The target was a GNAT family acetyltransferase from Coprococcus, and the binder was a nanobody (VHH). The site combined β-strands with neighbouring helices, offering exposed backbone, hydrophobic side chains and several charges.

Target sequence: MVNRVDLLAFEFYKKKPFKGSDTGARYMVTKEEVVSGVAEDGTEEKKTVLACYMWPEPFCFEATADEVKIRGEFPFSEEGLGQAVDYINKHHDEVAHED

Starting nanobody: QVQLVESGGGLVQAGGSLRLSCAASGRFSHFGAMGWYRQAPGKQRELVAAINSDGITAYGDFVKGRFTISRGNAKNTVYLQMNSLSVEDTAVYYCAADRTYYYDPRNLLDARYLYWGQGTQVTVSS

Predicted complex (target, then binder):
Amino acid sequence: MVNRVDLLAFEFYKKKPFKGSDTGARYMVTKEEVVSGVAEDGTEEKKTVLACYMWPEPFCFEATADEVKIRGEFPFSEEGLGQAVDYINKHHDEVAHED
Amino acid sequence: QVQLVESGGGLVQAGGSLRLSCAASGRFSHFGAMGWYRQAPGKQRELVAAINSDGITAYGDFVKGRFTISRGNAKNTVYLQMNSLSVEDTAVYYCAADRTYYYDPRNLLDARYLYWGQGTQVTVSS
């Protein structure tokens, strides 16, 4: 189980991602810019979100195929960090490796 | 590869009901979001309904309570129950899916879906 205190203060995420693990599952919580719409003239509209990725051990994020990662998208805020913690715990058993 | 297969389309009289089904198959077919789009001839494709893996739903404004989306997470299947159908509902209905979980229902409506089915025709006669 991951708790909110296991994650860093919200201000950290304005600058860098945070990576951690919980028995068989790894996770990364990071700021991302996502397209929220396209204007009539083709200009992409963007918003900032908090993204949370999970994948099974043993490889790092970069060495793990995208197909095995799951991703959640939350408000870029302290509330969003709480939601990311809930997401990690909800999906832990699904993501953690089984023999 | 991921494949989405729709079923349940057909011809129905106005005021009638249809239930559409979409099943996902292939490796890693657990999706954070699934939904239904439709496209009538000469019109742009539009979102009908979407659901995330927690069962949170969102609907296009034109639905007005007539349609219900539902999901069985273990089976990667979504359903669209369509009631009180009118001729304006005539379109090809497409199942769509994405791996991202969207907490906010409004983001489900704006999501960019990467996986699409072939579509099923729904025709509503007067």

All structures and effects on binding described here were computed, and none was measured. Residues are numbered sequentially along each chain, without an antibody scheme.

At the start, the nanobody's CDR3 loop lay along a target strand, where its Tyr101 formed backbone hydrogen bonds with target Arg71 and Glu73. Phe28 in CDR1 rested on target Glu67 and Val68, and Asp54 in CDR2 formed a salt bridge with target Lys90. Each mutation was made on the running best and compared with it, and only improvements were carried forward.

## Trial 1: Ser53Asn

Ser53Asn, in CDR2, gave a poorer predicted binder. The serine had no stable contact with the target, and the variant could not be placed reliably, so the contacts left this result unexplained.

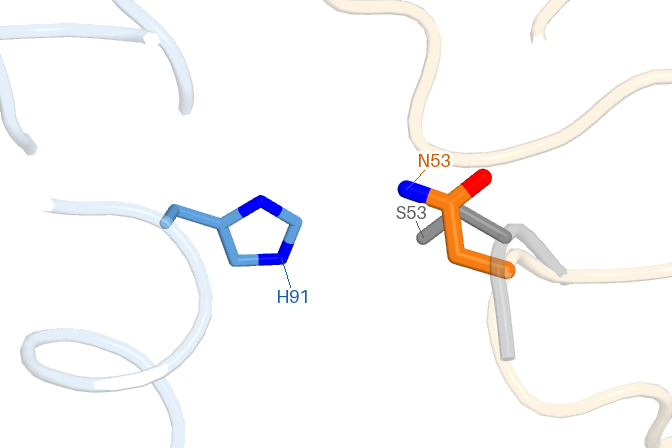
Ser53Asn near target His91, with the old side chain in gray, the new one in orange and the target in blue. The close-ups each come from a single predicted structure, whose polar contacts are dashed; the text counts only contacts that most of the models share.

## Trial 2: Tyr101Leu

With Tyr101Leu in CDR3, the nanobody was less likely to bind, by the model. Besides pairing with the target strand, the tyrosine had packed against target Phe74 and Tyr87. The variant's binding position was uncertain. Since leucine offers the same backbone groups, the missing ring was the likelier cause.

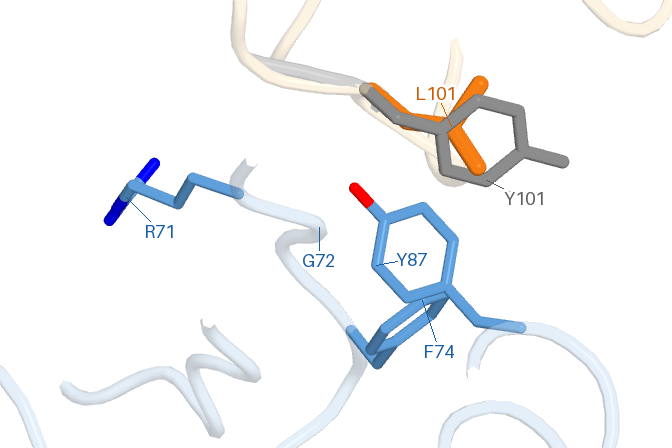
Tyr101Leu with target Arg71, Gly72, Phe74 and Tyr87.

## Trial 3: Thr100Glu

Thr100Glu, in CDR3, was expected to reduce affinity sharply. The threonine had lain against target Arg71 and hydrogen-bonded to it, whereas the variant had no dependable pose. Glutamate could in principle pair with that arginine, but it may have been too long or been repelled by nearby target Glu73.

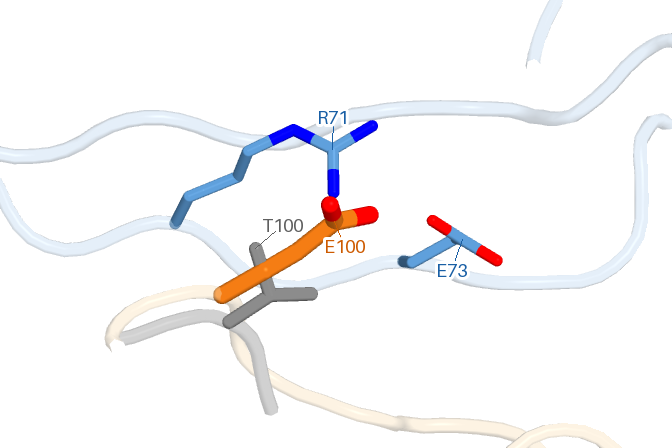
Thr100Glu, laid onto the earlier design's pose, with target Arg71 and Glu73.

## Trial 4: Tyr102Asn

The CDR3 mutation Tyr102Asn produced a poorer predicted binder. The tyrosine had rested on target Glu73, and no convincing complex emerged with asparagine. A short amide probably could not cover the strand as a broad ring did.

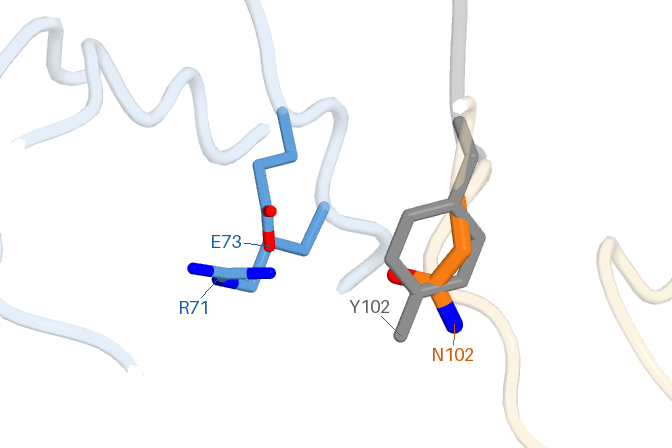
Tyr102Asn beside target Arg71 and Glu73.

## Trial 5: Tyr102Thr

Tyr102Thr made binding less likely, by the model, and again left the pose unresolved. Threonine retained a hydroxyl but lacked the ring. Together, the two substitutions suggested that packing against target Glu73 needed more than a small polar side chain.

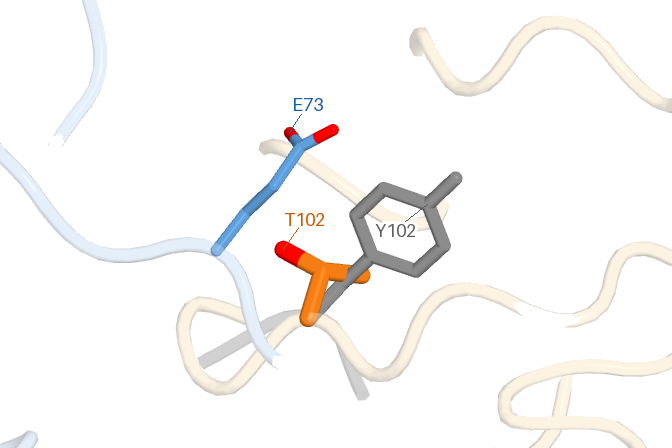
Tyr102Thr beside target Glu73.

## Trial 6: His30Tyr

His30Tyr, in CDR1, gave a better predicted binder and became the running best. Histidine had only grazed target Glu94, while tyrosine packed against target Ile70 and His91, its larger ring apparently spanning the gap between strand and helix.

Binder Arg99 also gained packing on target Ile70 and hydrogen bonds to the backbones of Val68 and Arg71. These gains seemingly outweighed the loss of binder Thr100's hydrogen bond and some packing by binder Tyr101 and Tyr103.

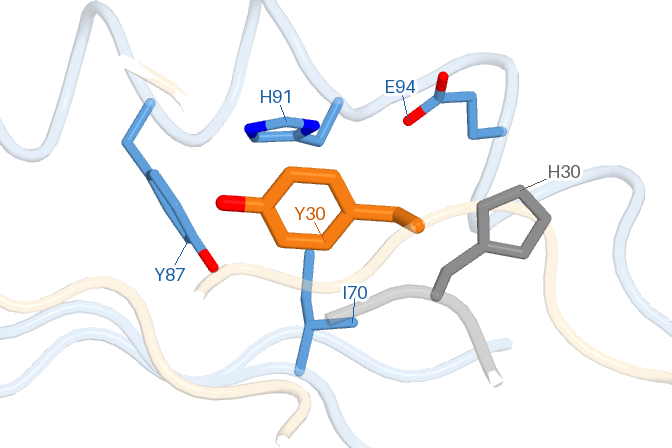
His30Tyr among target Ile70, Tyr87, His91 and Glu94.

## Trial 7: Tyr103Thr

Tyr103Thr, in CDR3, left the nanobody far less likely to bind, by the model. The tyrosine had hydrogen-bonded to target Lys47 and covered Glu73, Phe74 and Pro75. Threonine was presumably too short to do both jobs, and the variant could not be positioned with confidence.

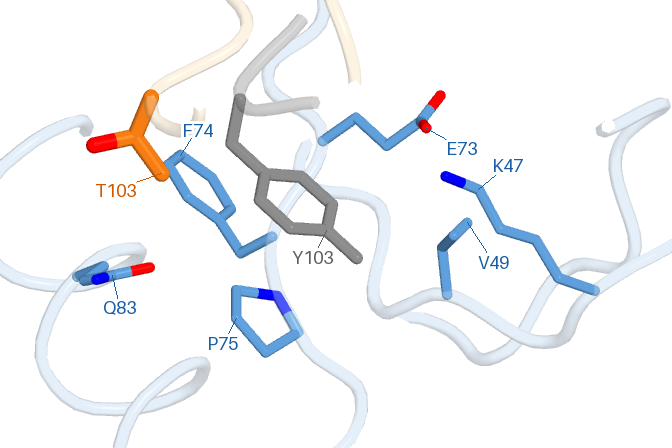
Tyr103Thr with target Lys47, Glu73, Phe74 and Pro75.

## Trial 8: Arg99Leu

Arg99Leu, in CDR3, was expected to reduce affinity. Arginine had hydrogen-bonded to the target backbone at Glu67, Val68 and Arg71, packed on Ile70 and formed a salt bridge with Glu98. Leucine, whose side chain has neither charge nor hydrogen-bond donors, only brushed the target. CDR1 traded some contacts for others, including new ones with target Glu94, apparently without making up the loss.

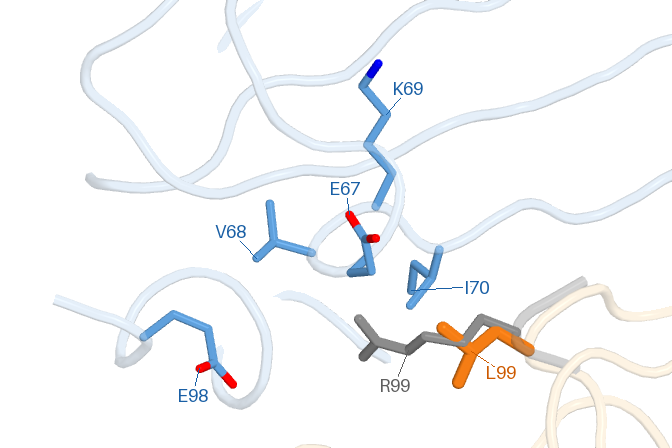
Arg99Leu with target Glu67, Val68, Ile70 and Glu98.

## Trial 9: Asn107Trp

Asn107Trp, in CDR3, yielded a poorer predicted binder. A hydrogen bond to target Glu73 gave way to broad packing over Lys47, Val49, Glu73, Phe74 and Pro75, and some starting contacts returned. However, binder Arg99 lost its hold on target Ile70 and Glu98, and binder Tyr103 lost its hydrogen bond to target Lys47. The bulky ring may have disturbed more than it added.

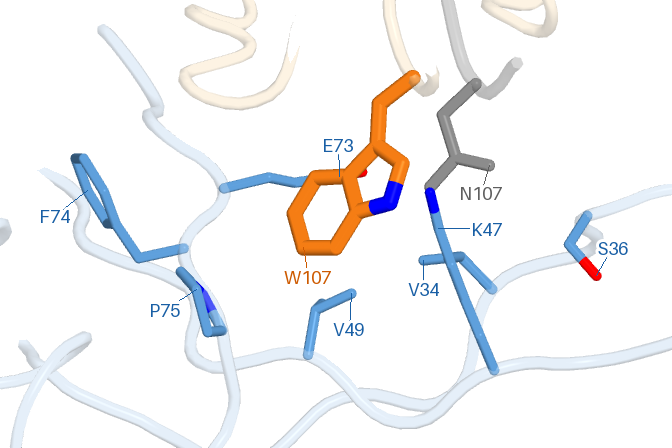
Asn107Trp with target Lys47, Val49, Glu73, Phe74 and Pro75.

## Trial 10: Leu114Arg

Leu114Arg, late in CDR3, was expected to enhance affinity and joined Tyr30 in the running best. Leucine had made no lasting contact, whereas arginine reached target Glu67 and packed against it. Its positive charge plausibly suited the acidic patch of target Asp66 and Glu67, although no salt bridge appeared.

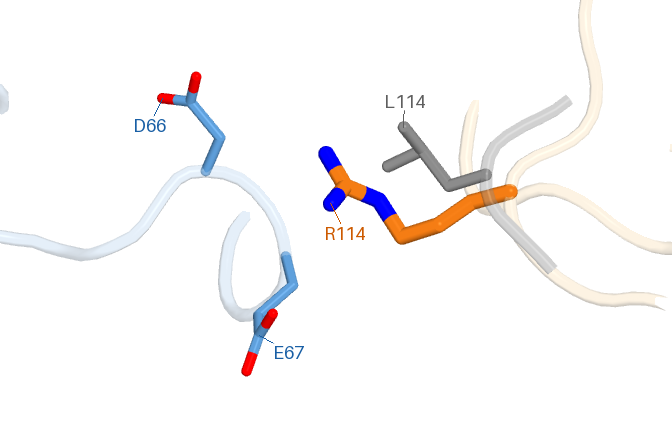
Leu114Arg near target Asp66 and Glu67.

## Trial 11: Tyr30Arg

Tyr30Arg gave a much poorer predicted binder. In the running best, this CDR1 ring touched target Ile70, Tyr87 and His91. Arginine instead formed a salt bridge with target Glu94, binder Lys75 lost its own bridge to that residue, and the pose shifted. Contacts with target Val68 also disappeared. The new polar contacts seemed a poor exchange for aromatic packing.

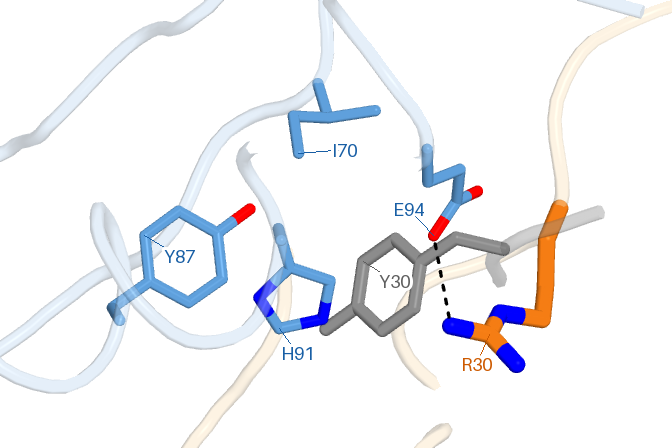
Tyr30Arg among target Ile70, Tyr87, His91 and Glu94.

## Trial 12: Arg114Tyr

After Arg114Tyr, binding was far less likely, by the model. Tyrosine did not maintain the contact with target Glu67. Binder Arg99 also lost its interactions with target Val68, Ile70 and Glu98, though it and binder Thr100 gained other hydrogen bonds. Neither leucine nor tyrosine engaged the target from here, which suggested a need for arginine's charge or flexible reach.

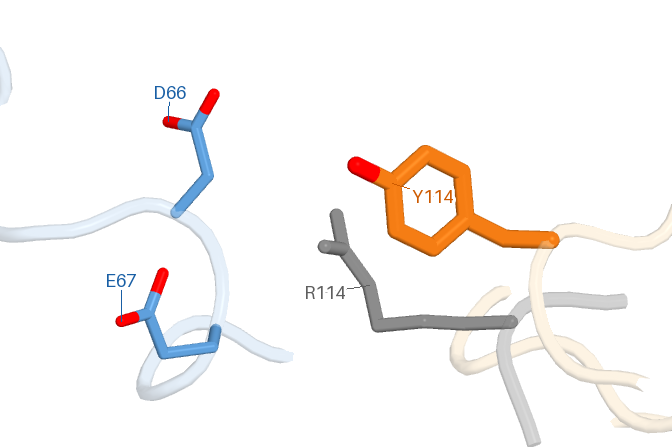
Arg114Tyr near target Asp66 and Glu67.

## Trial 13: Tyr115Arg

Tyr115Arg, at the end of CDR3, was expected to reduce affinity greatly. Both side chains merely skimmed target Glu67, so direct contacts explained little. Elsewhere, binder Arg99 lost its bonds to target Val68 and Glu98, and binder Arg114 came away from Glu67. The tyrosine may have supported the loop, or the added charge may have repelled those arginines.

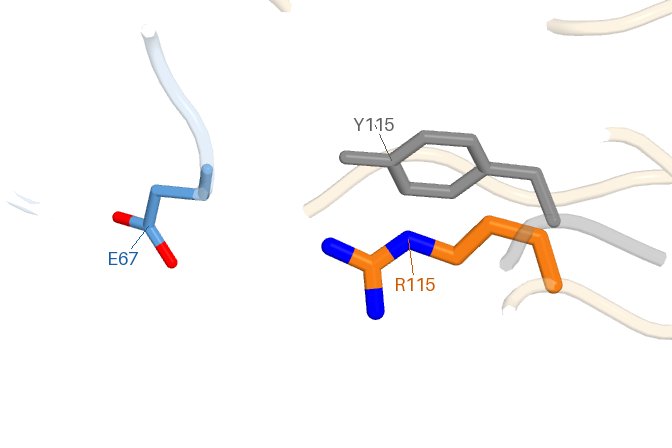
Tyr115Arg near target Glu67.

## Trial 14: Arg99Thr

The Arg99Thr variant was a far poorer predicted binder. Threonine still packed on target Ile70 and found the backbone of Lys69, but it lacked the salt bridge to Glu98 and the hydrogen bonds to Glu67, Val68 and Arg71. As with leucine, a shorter, neutral side chain seemed unable to sustain this network.

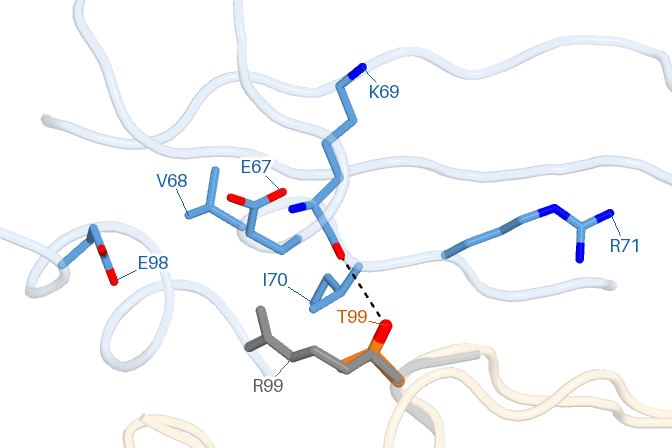
Arg99Thr with target Glu67 through Arg71, and Glu98.

## Trial 15: Asp110Tyr

Asp110Tyr, in CDR3, made the nanobody more likely to bind, by the model, and was kept in the running best. Aspartate had no consistent partner. Tyrosine lay along the target strand from Val35 to Val38 and hydrogen-bonded to the Val38 backbone, perhaps helped by Gly37, which leaves room for a flat ring. Binder Asn107 also engaged target Ser36, although binder Lys75 lost its salt bridge with target Glu94.

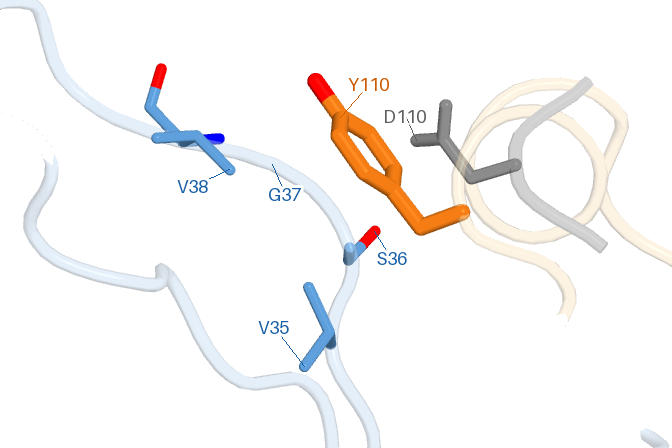
Asp110Tyr with target Val35, Ser36, Gly37 and Val38.

## Trial 16: Thr100His

Thr100His resulted in a poorer predicted binder. Both residues packed against target Arg71, but the backbone hydrogen bond between that residue and binder Arg99 was lost, while binder Tyr101 gained a contact with target Gly72. Threonine's β-branched shape favors extended backbone, which might explain why it fared better than both histidine and glutamate.

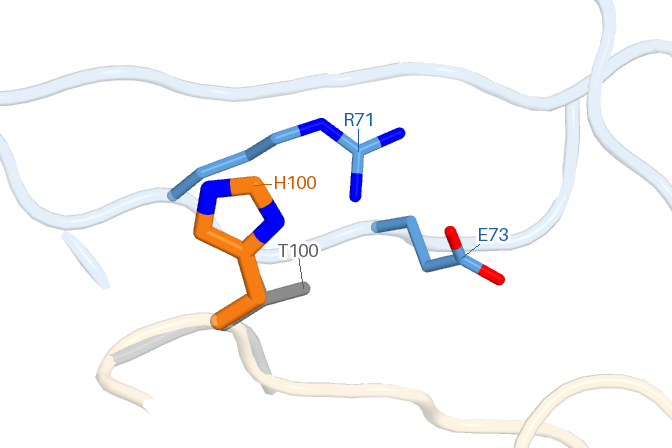
Thr100His beside target Arg71 and Glu73.

## Trial 17: Tyr103Arg

Tyr103Arg was expected to reduce affinity substantially. Arginine stayed on target Phe74, reached Gln83 and paired backbones with Glu73, but gave up the packing on Glu73 and Pro75 and the hydrogen bond to Lys47. Binder Asn107 also lost its hydrogen bond to target Ser36. Taken with the threonine result, this pointed to a need for tyrosine's hydroxyl-tipped ring.

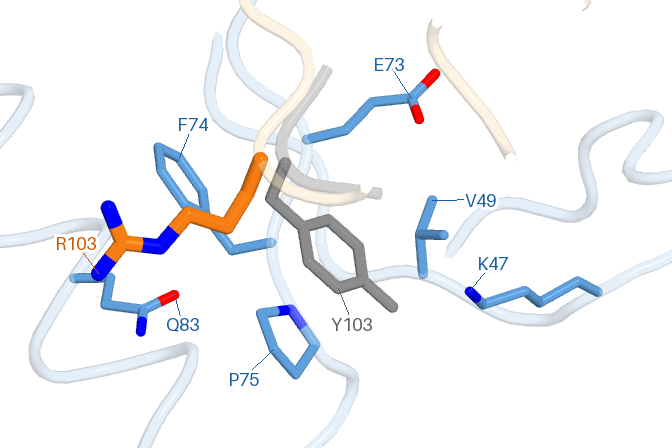
Tyr103Arg with target Lys47, Glu73, Phe74, Pro75 and Gln83.

## Trial 18: Tyr30Lys

With Tyr30Lys, the design was much less likely to bind, by the model. Packing on target Ile70 and His91 was replaced by a glancing contact with Glu94, and binder Arg99 lost its hydrogen bonds to target Val68 and Arg71. Like histidine and arginine, lysine apparently could not fill this space and steady CDR3 as tyrosine did.

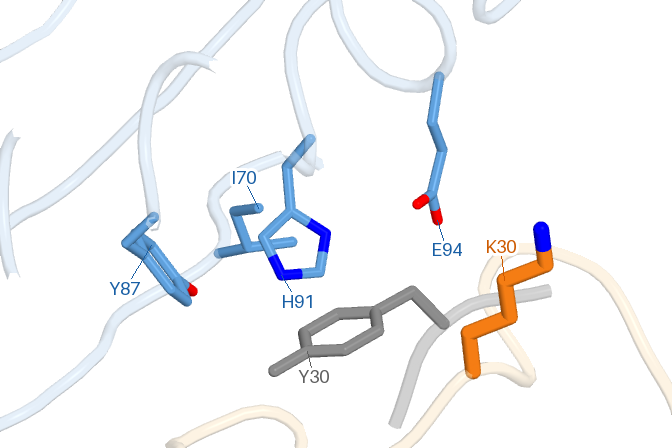
Tyr30Lys among target Ile70, Tyr87, His91 and Glu94.

## The overall best and the target's preferences

The best design of the series carried His30Tyr + Asp110Tyr + Leu114Arg. It was a far better predicted binder than the start, and its interface was modelled with confidence.

Final nanobody: QVQLVESGGGLVQAGGSLRLSCAASGRFSYFGAMGWYRQAPGKQRELVAAINSDGITAYGDFVKGRFTISRGNAKNTVYLQMNSLSVEDTAVYYCAADRTYYYDPRNLLYARYRYWGQGTQVTVSS

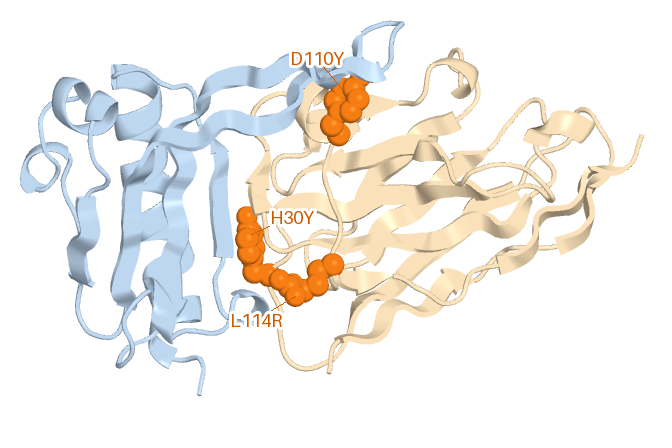
The whole final complex, with the target in pale blue, the binder in pale orange and the side chains that differ from the start as orange spheres.

The predictions favored a binder whose CDR3 paired with the target strand at Arg71 and Glu73, using a compact threonine at position 100 and tyrosines at 101, 102 and 103. Two further tyrosines widened the interface: one at binder position 30 against target Ile70 and His91, and one at 110 along target Val35 to Val38. Long, positive side chains were favored at two binder positions, with Arg99 linking target backbone to Glu98 and Arg114 reaching target Glu67.

The predictions disfavored replacing the interface tyrosines with smaller or charged residues, shortening Arg99, and adding bulk at binder positions 100 or 107. Despite the site's many glutamates, positive charge fared badly at binder positions 30, 103 and 115. They also favored keeping binder Ser53 and Tyr115, which had little direct contact, and avoiding mutations that gained contacts at the expense of the Arg99 network.